The target is a bacterial protein containing a response regulatory domain. Its sequence is: MTTALIVEDSLTDRNLLTSYLQKAGMTVKTAQSCEEALNIIQQMSLDVVFLDVVLPGQSGFEFCRDLKTNEDTRAIPIIICSTKDTEADKLWGSMLGADAYLTKPVDQQLLTQTVEQLIP

The site is mostly helical, a hydrophobic patch bordered by charged side chains. The binder is a nanobody, numbered sequentially like the target, and it starts as: EVQLVESGGGLVQPGRSLTLSCAASGFTSSIVVMGWYRQAPGKQRELVAAILDGRTKYADSVKGRFTISRDNAKNSIYLQMNSLRPEDTALYYCAIIEYVRRGGGPPEPKLYWGQGTQVTVSS

The predicted pose of the binder on its target:
């Protein structure tokens, strides 16, 4: 059983990602902020987190770094999903600990391949 | 103002080693990605290596041959280049990405460059 968390405040983007992940056979949880996401992460085991970097409140980049510097959460694969697509944005995400970076609009085939590489 | 001064480039034979150095100053953030990019004639600049908080990233073409390191006390980074090949010939740039908040918007990365140091690998 593979469980994914989507952290995304856009209903359209949440629904699209949910659809793609459910078609890939995953159980999906959603959060609309980093604070809501942290509550879910503390209450259950997750196999992957999909994280938008433009969120109300805390930046998704900052959240990614927080999760990756905490021993309790650093093992969770994090995939950044963002409209930000410069090489500097991607390098920054990678250096903060993101395991993958998907540019919106998210390609379903690329998403599936990325999940398969990160979750054996 | 951010200043980056590279050194250590030169002409070397294939299979030899070089160490590049970069002294950095003028950045204000405590969180900066530092690294090396290179640009061969007629090609776009590409990432070679980067370092933040001990985490490193390398281009596939240099993994196992190049090593980036950072001396935080001197705000300096180094690129040890072993087993050099003719395709490593390029102008090598020191770079910093600093996370900068502008106005009321979210913080964004900003990239700064040095002037470059030439590495030529040739028989």

Target Leu91, Trp92 and Met95 form the heart of the patch, and all three of the binder's CDR loops converge there. At the rim, binder Asp53 and Glu108 form salt bridges with target Arg65 and Lys84, respectively. All structures and outcomes here are computed and would need testing by experiment. Each variant is built on, and compared with, the template, meaning the best design so far.

What happens when two CDR3 side chains shrink, through p.Ile97Val and p.Tyr99Leu?

Result: The variant ranks about level with the template, which stays. Both new residues still touch target Trp92, but position 97 loses target Ala88 and position 99 loses target Phe61. New contacts may compensate: binder Val33 reaches target Leu91, and framework Tyr37 hydrogen-bonds to target Glu87.

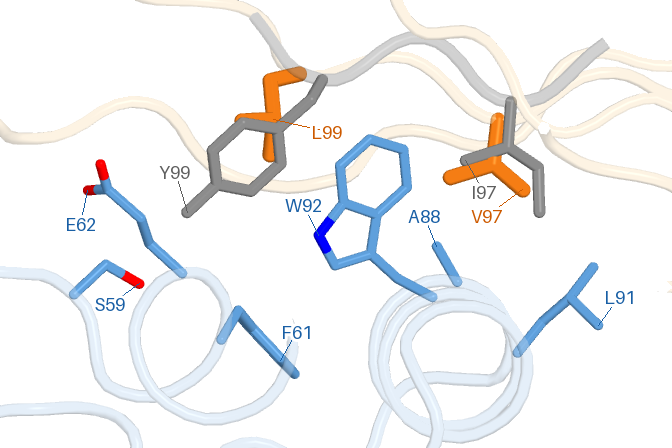
The substitutions p.Ile97Val and p.Tyr99Leu, with old side chains in gray, new ones in orange, and target residues including Phe61, Ala88 and Trp92 in blue. The close-ups each come from a single predicted structure, whose polar contacts are dashed; a bond that most other predictions lack is treated as absent in the text.

What about p.Arg102Tyr and p.Gly105Ser, farther along CDR3?

Result: Predicted binding is essentially unchanged, and neither is kept. Neither position holds a lasting contact with the target, before or after. Binder Tyr99 gains a hydrogen bond to target Asp89, without evident benefit.

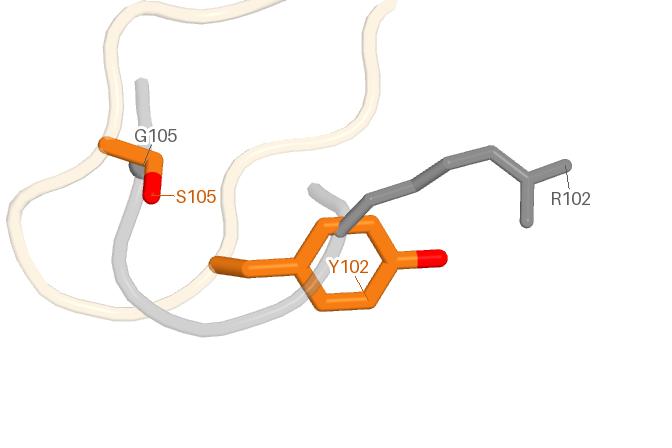
The substitutions p.Arg102Tyr and p.Gly105Ser, with no target residue near enough to draw.

How does the binder respond to p.Ala50Val and p.Leu52Val in CDR2, plus p.Arg101Tyr and p.Pro109Arg in CDR3?

Result: It is predicted to bind far worse, and no reliable placement emerges. In the template, binder Ala50 and Leu52 meet target Met95, Pro109 rests against target Ala88, Asp89 and Trp92, and binder Arg101 has no regular partner. Branched valines may fit poorly, or a long, charged arginine may be unable to replace the compact proline ring, but the causes cannot be separated.

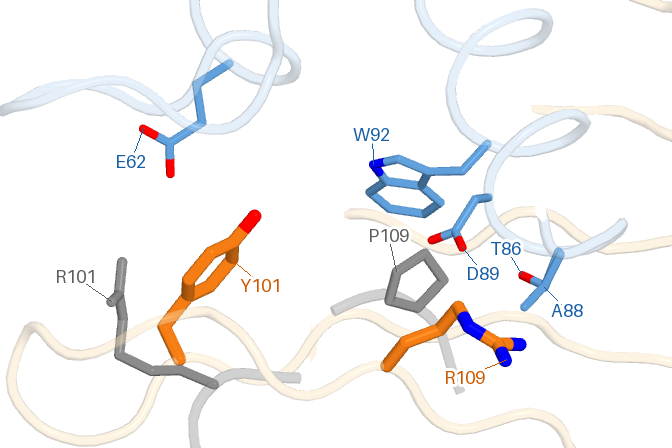
The substitutions p.Pro109Arg and p.Arg101Tyr, overlaid on the template's pose, with target Ala88, Asp89 and Trp92.

What does p.Leu52Met do alone in CDR2?

Result: The ranking hardly moves, so leucine stays. Methionine preserves the contacts with target Met95 and Leu96 and adds target Trp92. Either hydrophobic side chain seems to serve, and an additional contact need not bring an advantage.

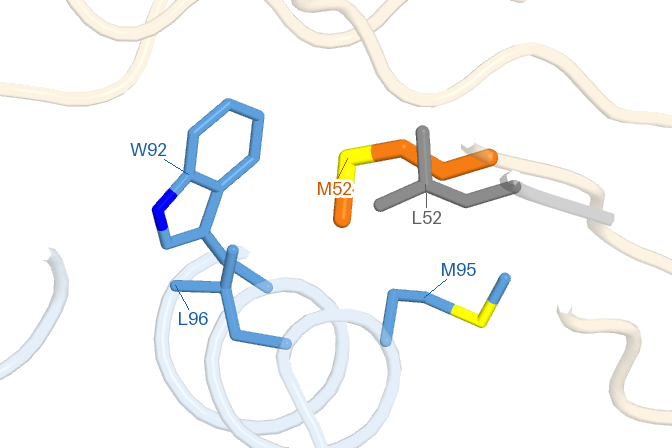
The substitution p.Leu52Met beside target Trp92, Met95 and Leu96.

What follows from changing all three loops with p.Ile31Trp, p.Arg55Leu, p.Lys57Leu and p.Ile97Tyr?

Result: This variant ranks lower, and its position on the target is uncertain. In the template, binder Ile31 and Ile97 both touch target Trp92, so larger rings could crowd it. Leucine also cannot reproduce the side-chain hydrogen bonding of binder Arg55, which engages the backbone of target Met95, while binder Lys57 only grazes the surface to begin with. No single substitution can be blamed.

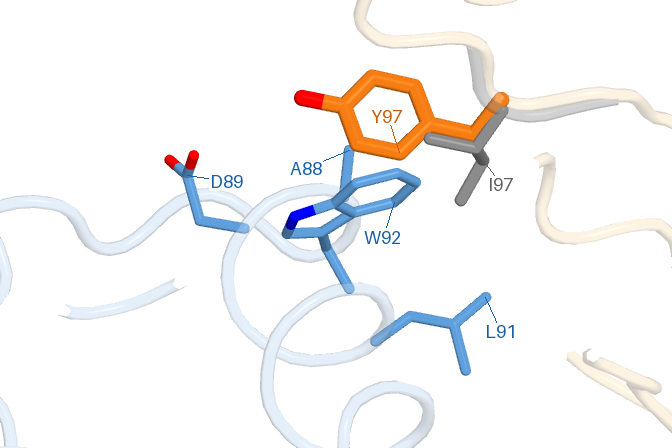
The substitution p.Ile97Tyr, overlaid on the template's pose, among target Ala88, Asp89, Leu91 and Trp92.

How does p.Ile31Met in CDR1 fare alongside p.Ile97Val, p.Tyr99Arg and p.Arg102Tyr in CDR3?

Result: The combination is predicted to bind more tightly and becomes the template. Met31 keeps isoleucine's contacts with target Arg65 and Trp92, while Val97 touches target Ala88 and Trp92 but releases Leu91. Arg99 stays against target Trp92 and exchanges packing on target Phe61 for a salt bridge to target Glu62. Tyr102 has no lasting contact.

As in the earlier Val97 variant, binder Val33 gains target Leu91 and binder Tyr37 bonds to target Glu87. The smaller valine may let its neighbors settle closer, though the gain belongs to the four substitutions together.

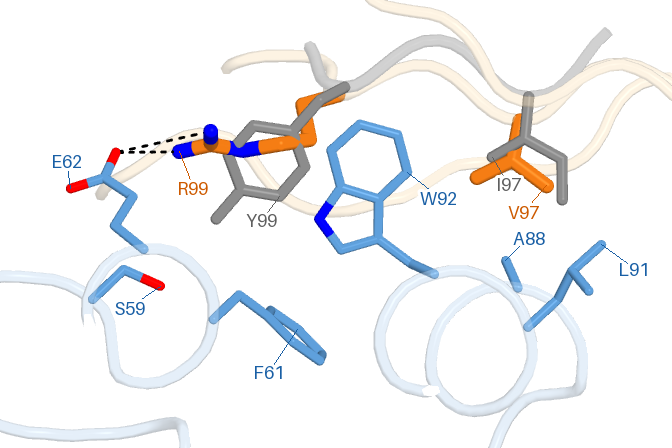
The substitutions p.Tyr99Arg and p.Ile97Val with target Phe61, Glu62, Ala88, Leu91 and Trp92.

What comes of p.Arg99Leu with p.Gly104Pro, both in CDR3?

Result: The pair is superior by the score, and both are carried forward. Leu99 gives up the salt bridge to target Glu62 but still lies against target Trp92, so that charge pair appears dispensable. Position 104 makes no persistent contact as either residue. Proline might stiffen the loop, or leucine might suit the aromatic surface better.

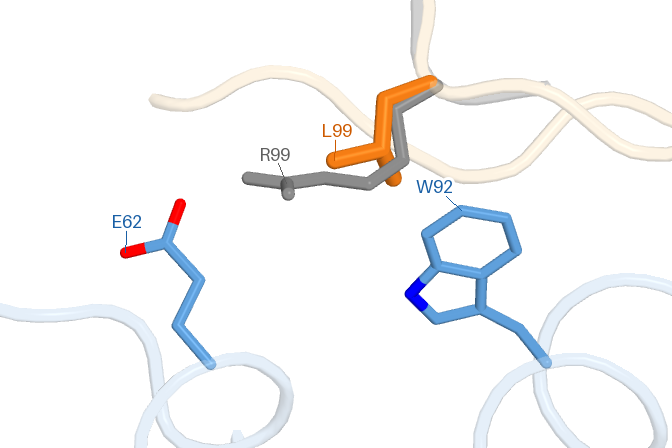
The substitution p.Arg99Leu near target Glu62 and Trp92.

What if a valine in CDR1 and another in CDR3 each gain a carbon, through p.Val33Ile and p.Val97Ile?

Result: Binding is predicted to be weaker, and both valines stay. Ile33 touches the same target residues as before, Leu91, Trp92 and Met95, while position 97 trades target Ala88 for Leu91. Binder Leu52 and Leu99 gain packing, but binder Tyr37 loses its hold on target Glu87 and Leu91, hydrogen bond included. The added bulk may push the framework away.

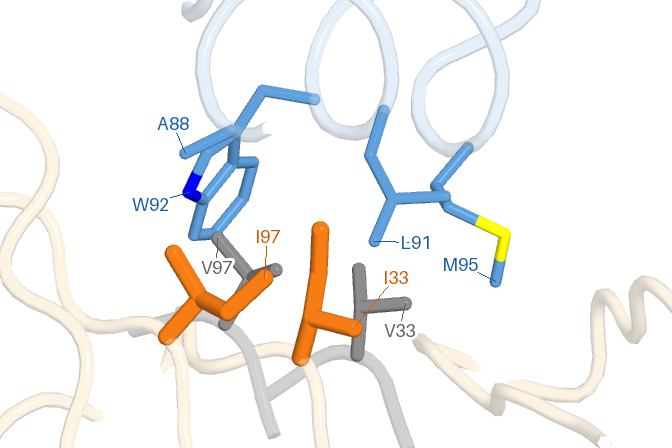
The substitutions p.Val33Ile and p.Val97Ile against target Ala88, Leu91, Trp92 and Met95.

Where do p.Arg55Lys in CDR2 and p.Gly105Tyr in CDR3 leave the design?

Result: It is inferior by the score. Binder Arg55 lies against target Met95, whereas lysine only brushes that stretch. Position 105 has no settled target contact with either residue, so any effect there may act through the loop's shape.

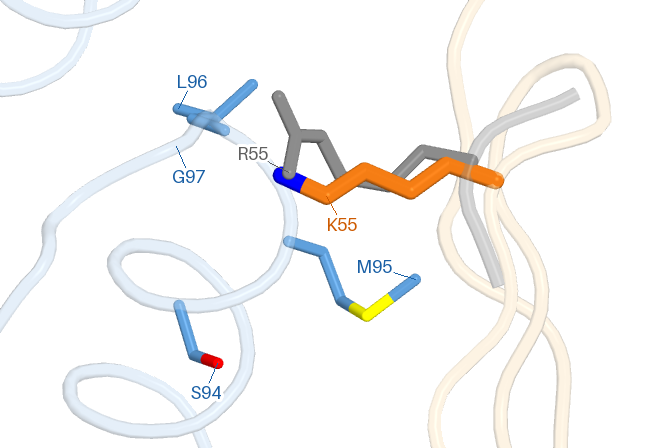
The substitution p.Arg55Lys near target Ser94, Met95, Leu96 and Gly97.

And what does p.Arg55Lys do by itself?

Result: It ranks on a par with the template, which keeps arginine. Lysine again makes only glancing contact with target Met95, so that packing seems to matter little. The preceding loss therefore probably involves p.Gly105Tyr, alone or in combination. Since serine is tolerated there in an earlier variant, tyrosine's bulk is a plausible cause.

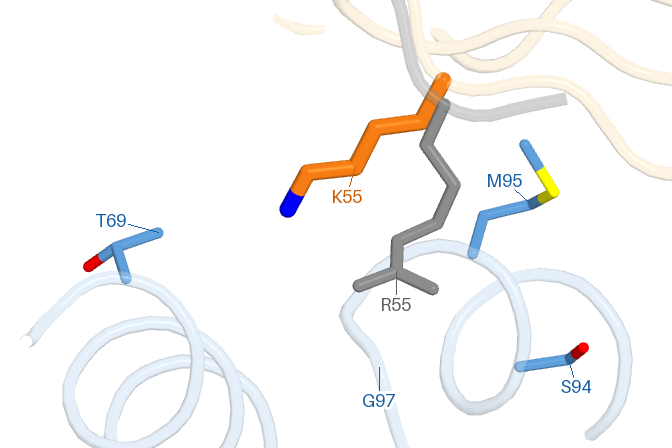
The substitution p.Arg55Lys with target Thr69, Ser94, Met95 and Gly97.

What happens when p.Leu99Tyr returns the original ring to CDR3?

Result: Predicted binding is much the same, and Leu99 remains. Tyrosine keeps the contact with target Trp92, adds packing on target Glu62 and hydrogen-bonds to target Ser59. Every residue tried at position 99 touches that tryptophan, and these further contacts seem to add little.

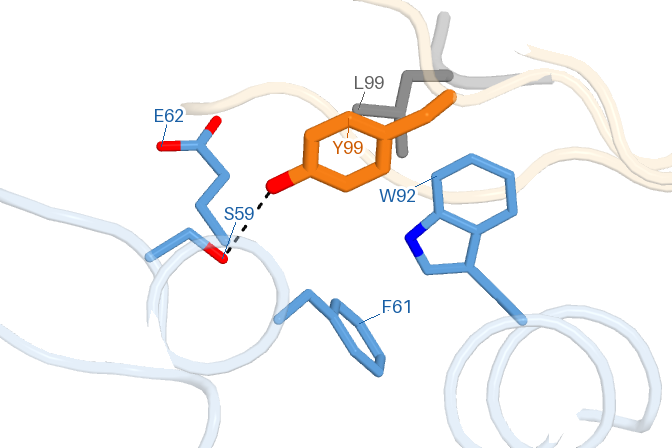
The substitution p.Leu99Tyr among target Ser59, Phe61, Glu62 and Trp92.

What is the effect of p.Val97Ile alone, near the base of CDR3?

Result: It is predicted to destabilize the complex greatly. Isoleucine retains target Ala88 and Trp92 and adds Leu91, while binder Leu111 loses contact with target Glu87. These modest shifts do not fully explain so large a drop, although a tight space that suits valine is a reasonable inference. The preference may depend on context, since valine paired with Leu99 brings no gain in the starting design.

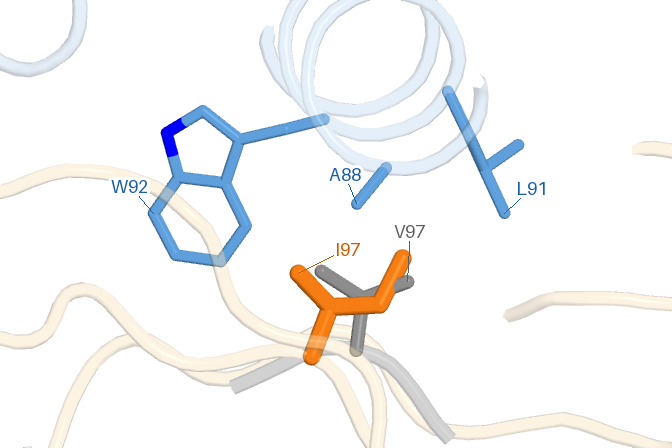
The substitution p.Val97Ile beside target Ala88, Leu91 and Trp92.

How do three reversions, p.Met31Ile, p.Val97Ile and p.Leu99Tyr, combine with p.Pro109Ala in CDR3?

Result: The variant is predicted to bind worse. Ile31 keeps methionine's partners, Ile97 adds target Leu91, and Tyr99 adds target Phe61. Ala109 holds target Ala88 and Asp89 but loses the target's aromatic Phe61 and Trp92. Despite some new packing elsewhere, binder Val33 and Tyr37 leave target Leu91, and binder Lys57 loses a hydrogen bond to target Ser94. Ile97 could account for the decline by itself, so the cost of removing proline is unknown.

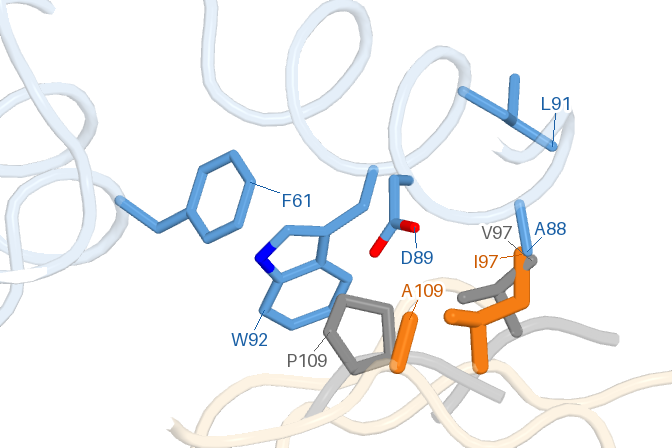
The substitutions p.Pro109Ala and p.Val97Ile with target Phe61, Ala88, Asp89, Leu91 and Trp92.

What about p.Val33Glu in CDR1, p.Ile51Trp and p.Thr56Val in CDR2, and p.Pro109Leu in CDR3?

Result: This set ranks far lower and yields no dependable model of the complex. Binder Val33 sits on target Leu91, Trp92 and Met95, where burying a glutamate's charge would probably be costly. Leucine may also disturb the fit of binder Pro109 against target Phe61 and Trp92. Binder Ile51 and Thr56 only skim target Met95, but their replacements could contribute too.

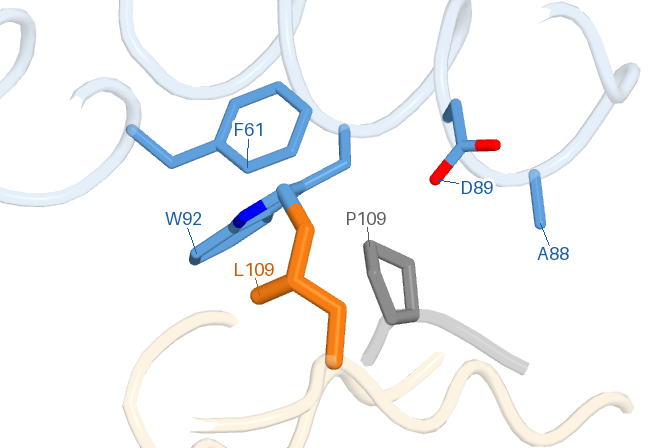
The substitution p.Pro109Leu with target Phe61, Ala88, Asp89 and Trp92.

How does CDR1 take p.Met31Tyr?

Result: The variant is predicted to bind better and becomes the template. Tyrosine maintains the contacts with target Arg65 and Trp92 and extends to target Leu96. Its flat ring plausibly suits both the arginine's charged group and the hydrophobic neighbors. Because it comes alone, this substitution earns the credit, and it cautions against blaming aromatic character for the earlier loss involving Trp31.

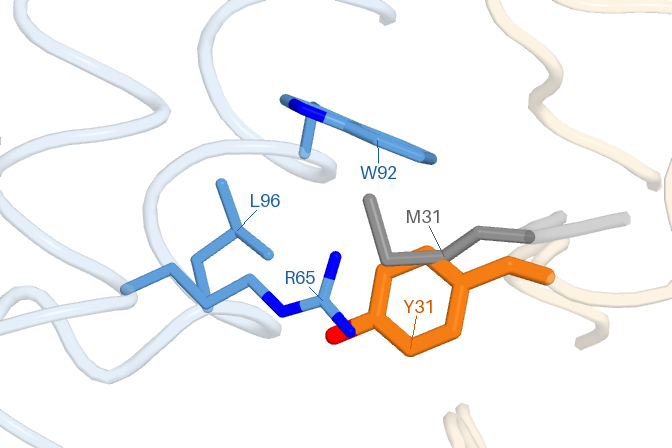
The substitution p.Met31Tyr against target Arg65, Trp92 and Leu96.

This is the best design overall, carrying p.Ile31Tyr, p.Ile97Val, p.Tyr99Leu, p.Arg102Tyr and p.Gly104Pro. It ranks far higher than the start, and its interface is predicted with moderate confidence. Its sequence is: EVQLVESGGGLVQPGRSLTLSCAASGFTSSYVVMGWYRQAPGKQRELVAAILDGRTKYADSVKGRFTISRDNAKNSIYLQMNSLRPEDTALYYCAIVELVRYGPGPPEPKLYWGQGTQVTVSS

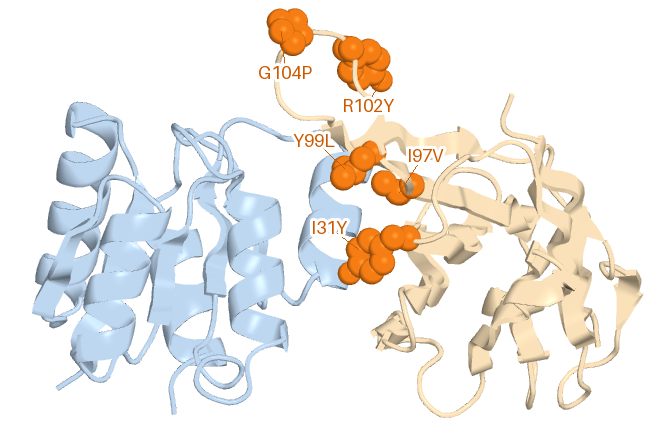
The whole final complex, with the target in pale blue, the binder in pale orange, and side chains that differ from the start as orange spheres.

The predictions favor a closely fitted hydrophobic cover over target Leu91, Trp92 and Met95. The clearest preferences in the binder are tyrosine over methionine at 31 and valine over isoleucine at 97. Compact Val33 and Pro109 flank the target's tryptophan, though neither is tested alone. Position 52 accepts leucine or methionine, and position 99 leucine or tyrosine. Around this core, binder Tyr37, Lys57 and Glu108 make polar links to target Glu87, Ser94 and Lys84, respectively. Binder Tyr102 and Pro104 are carried along without evidence of their individual worth.

The predictions argue against extra bulk at binder position 97 and, less certainly, against charge at 33, a large ring at 105 or replacing Pro109. They favor side chains that fit while preserving their neighbors' contacts, since touching more of the target does not by itself improve predicted binding.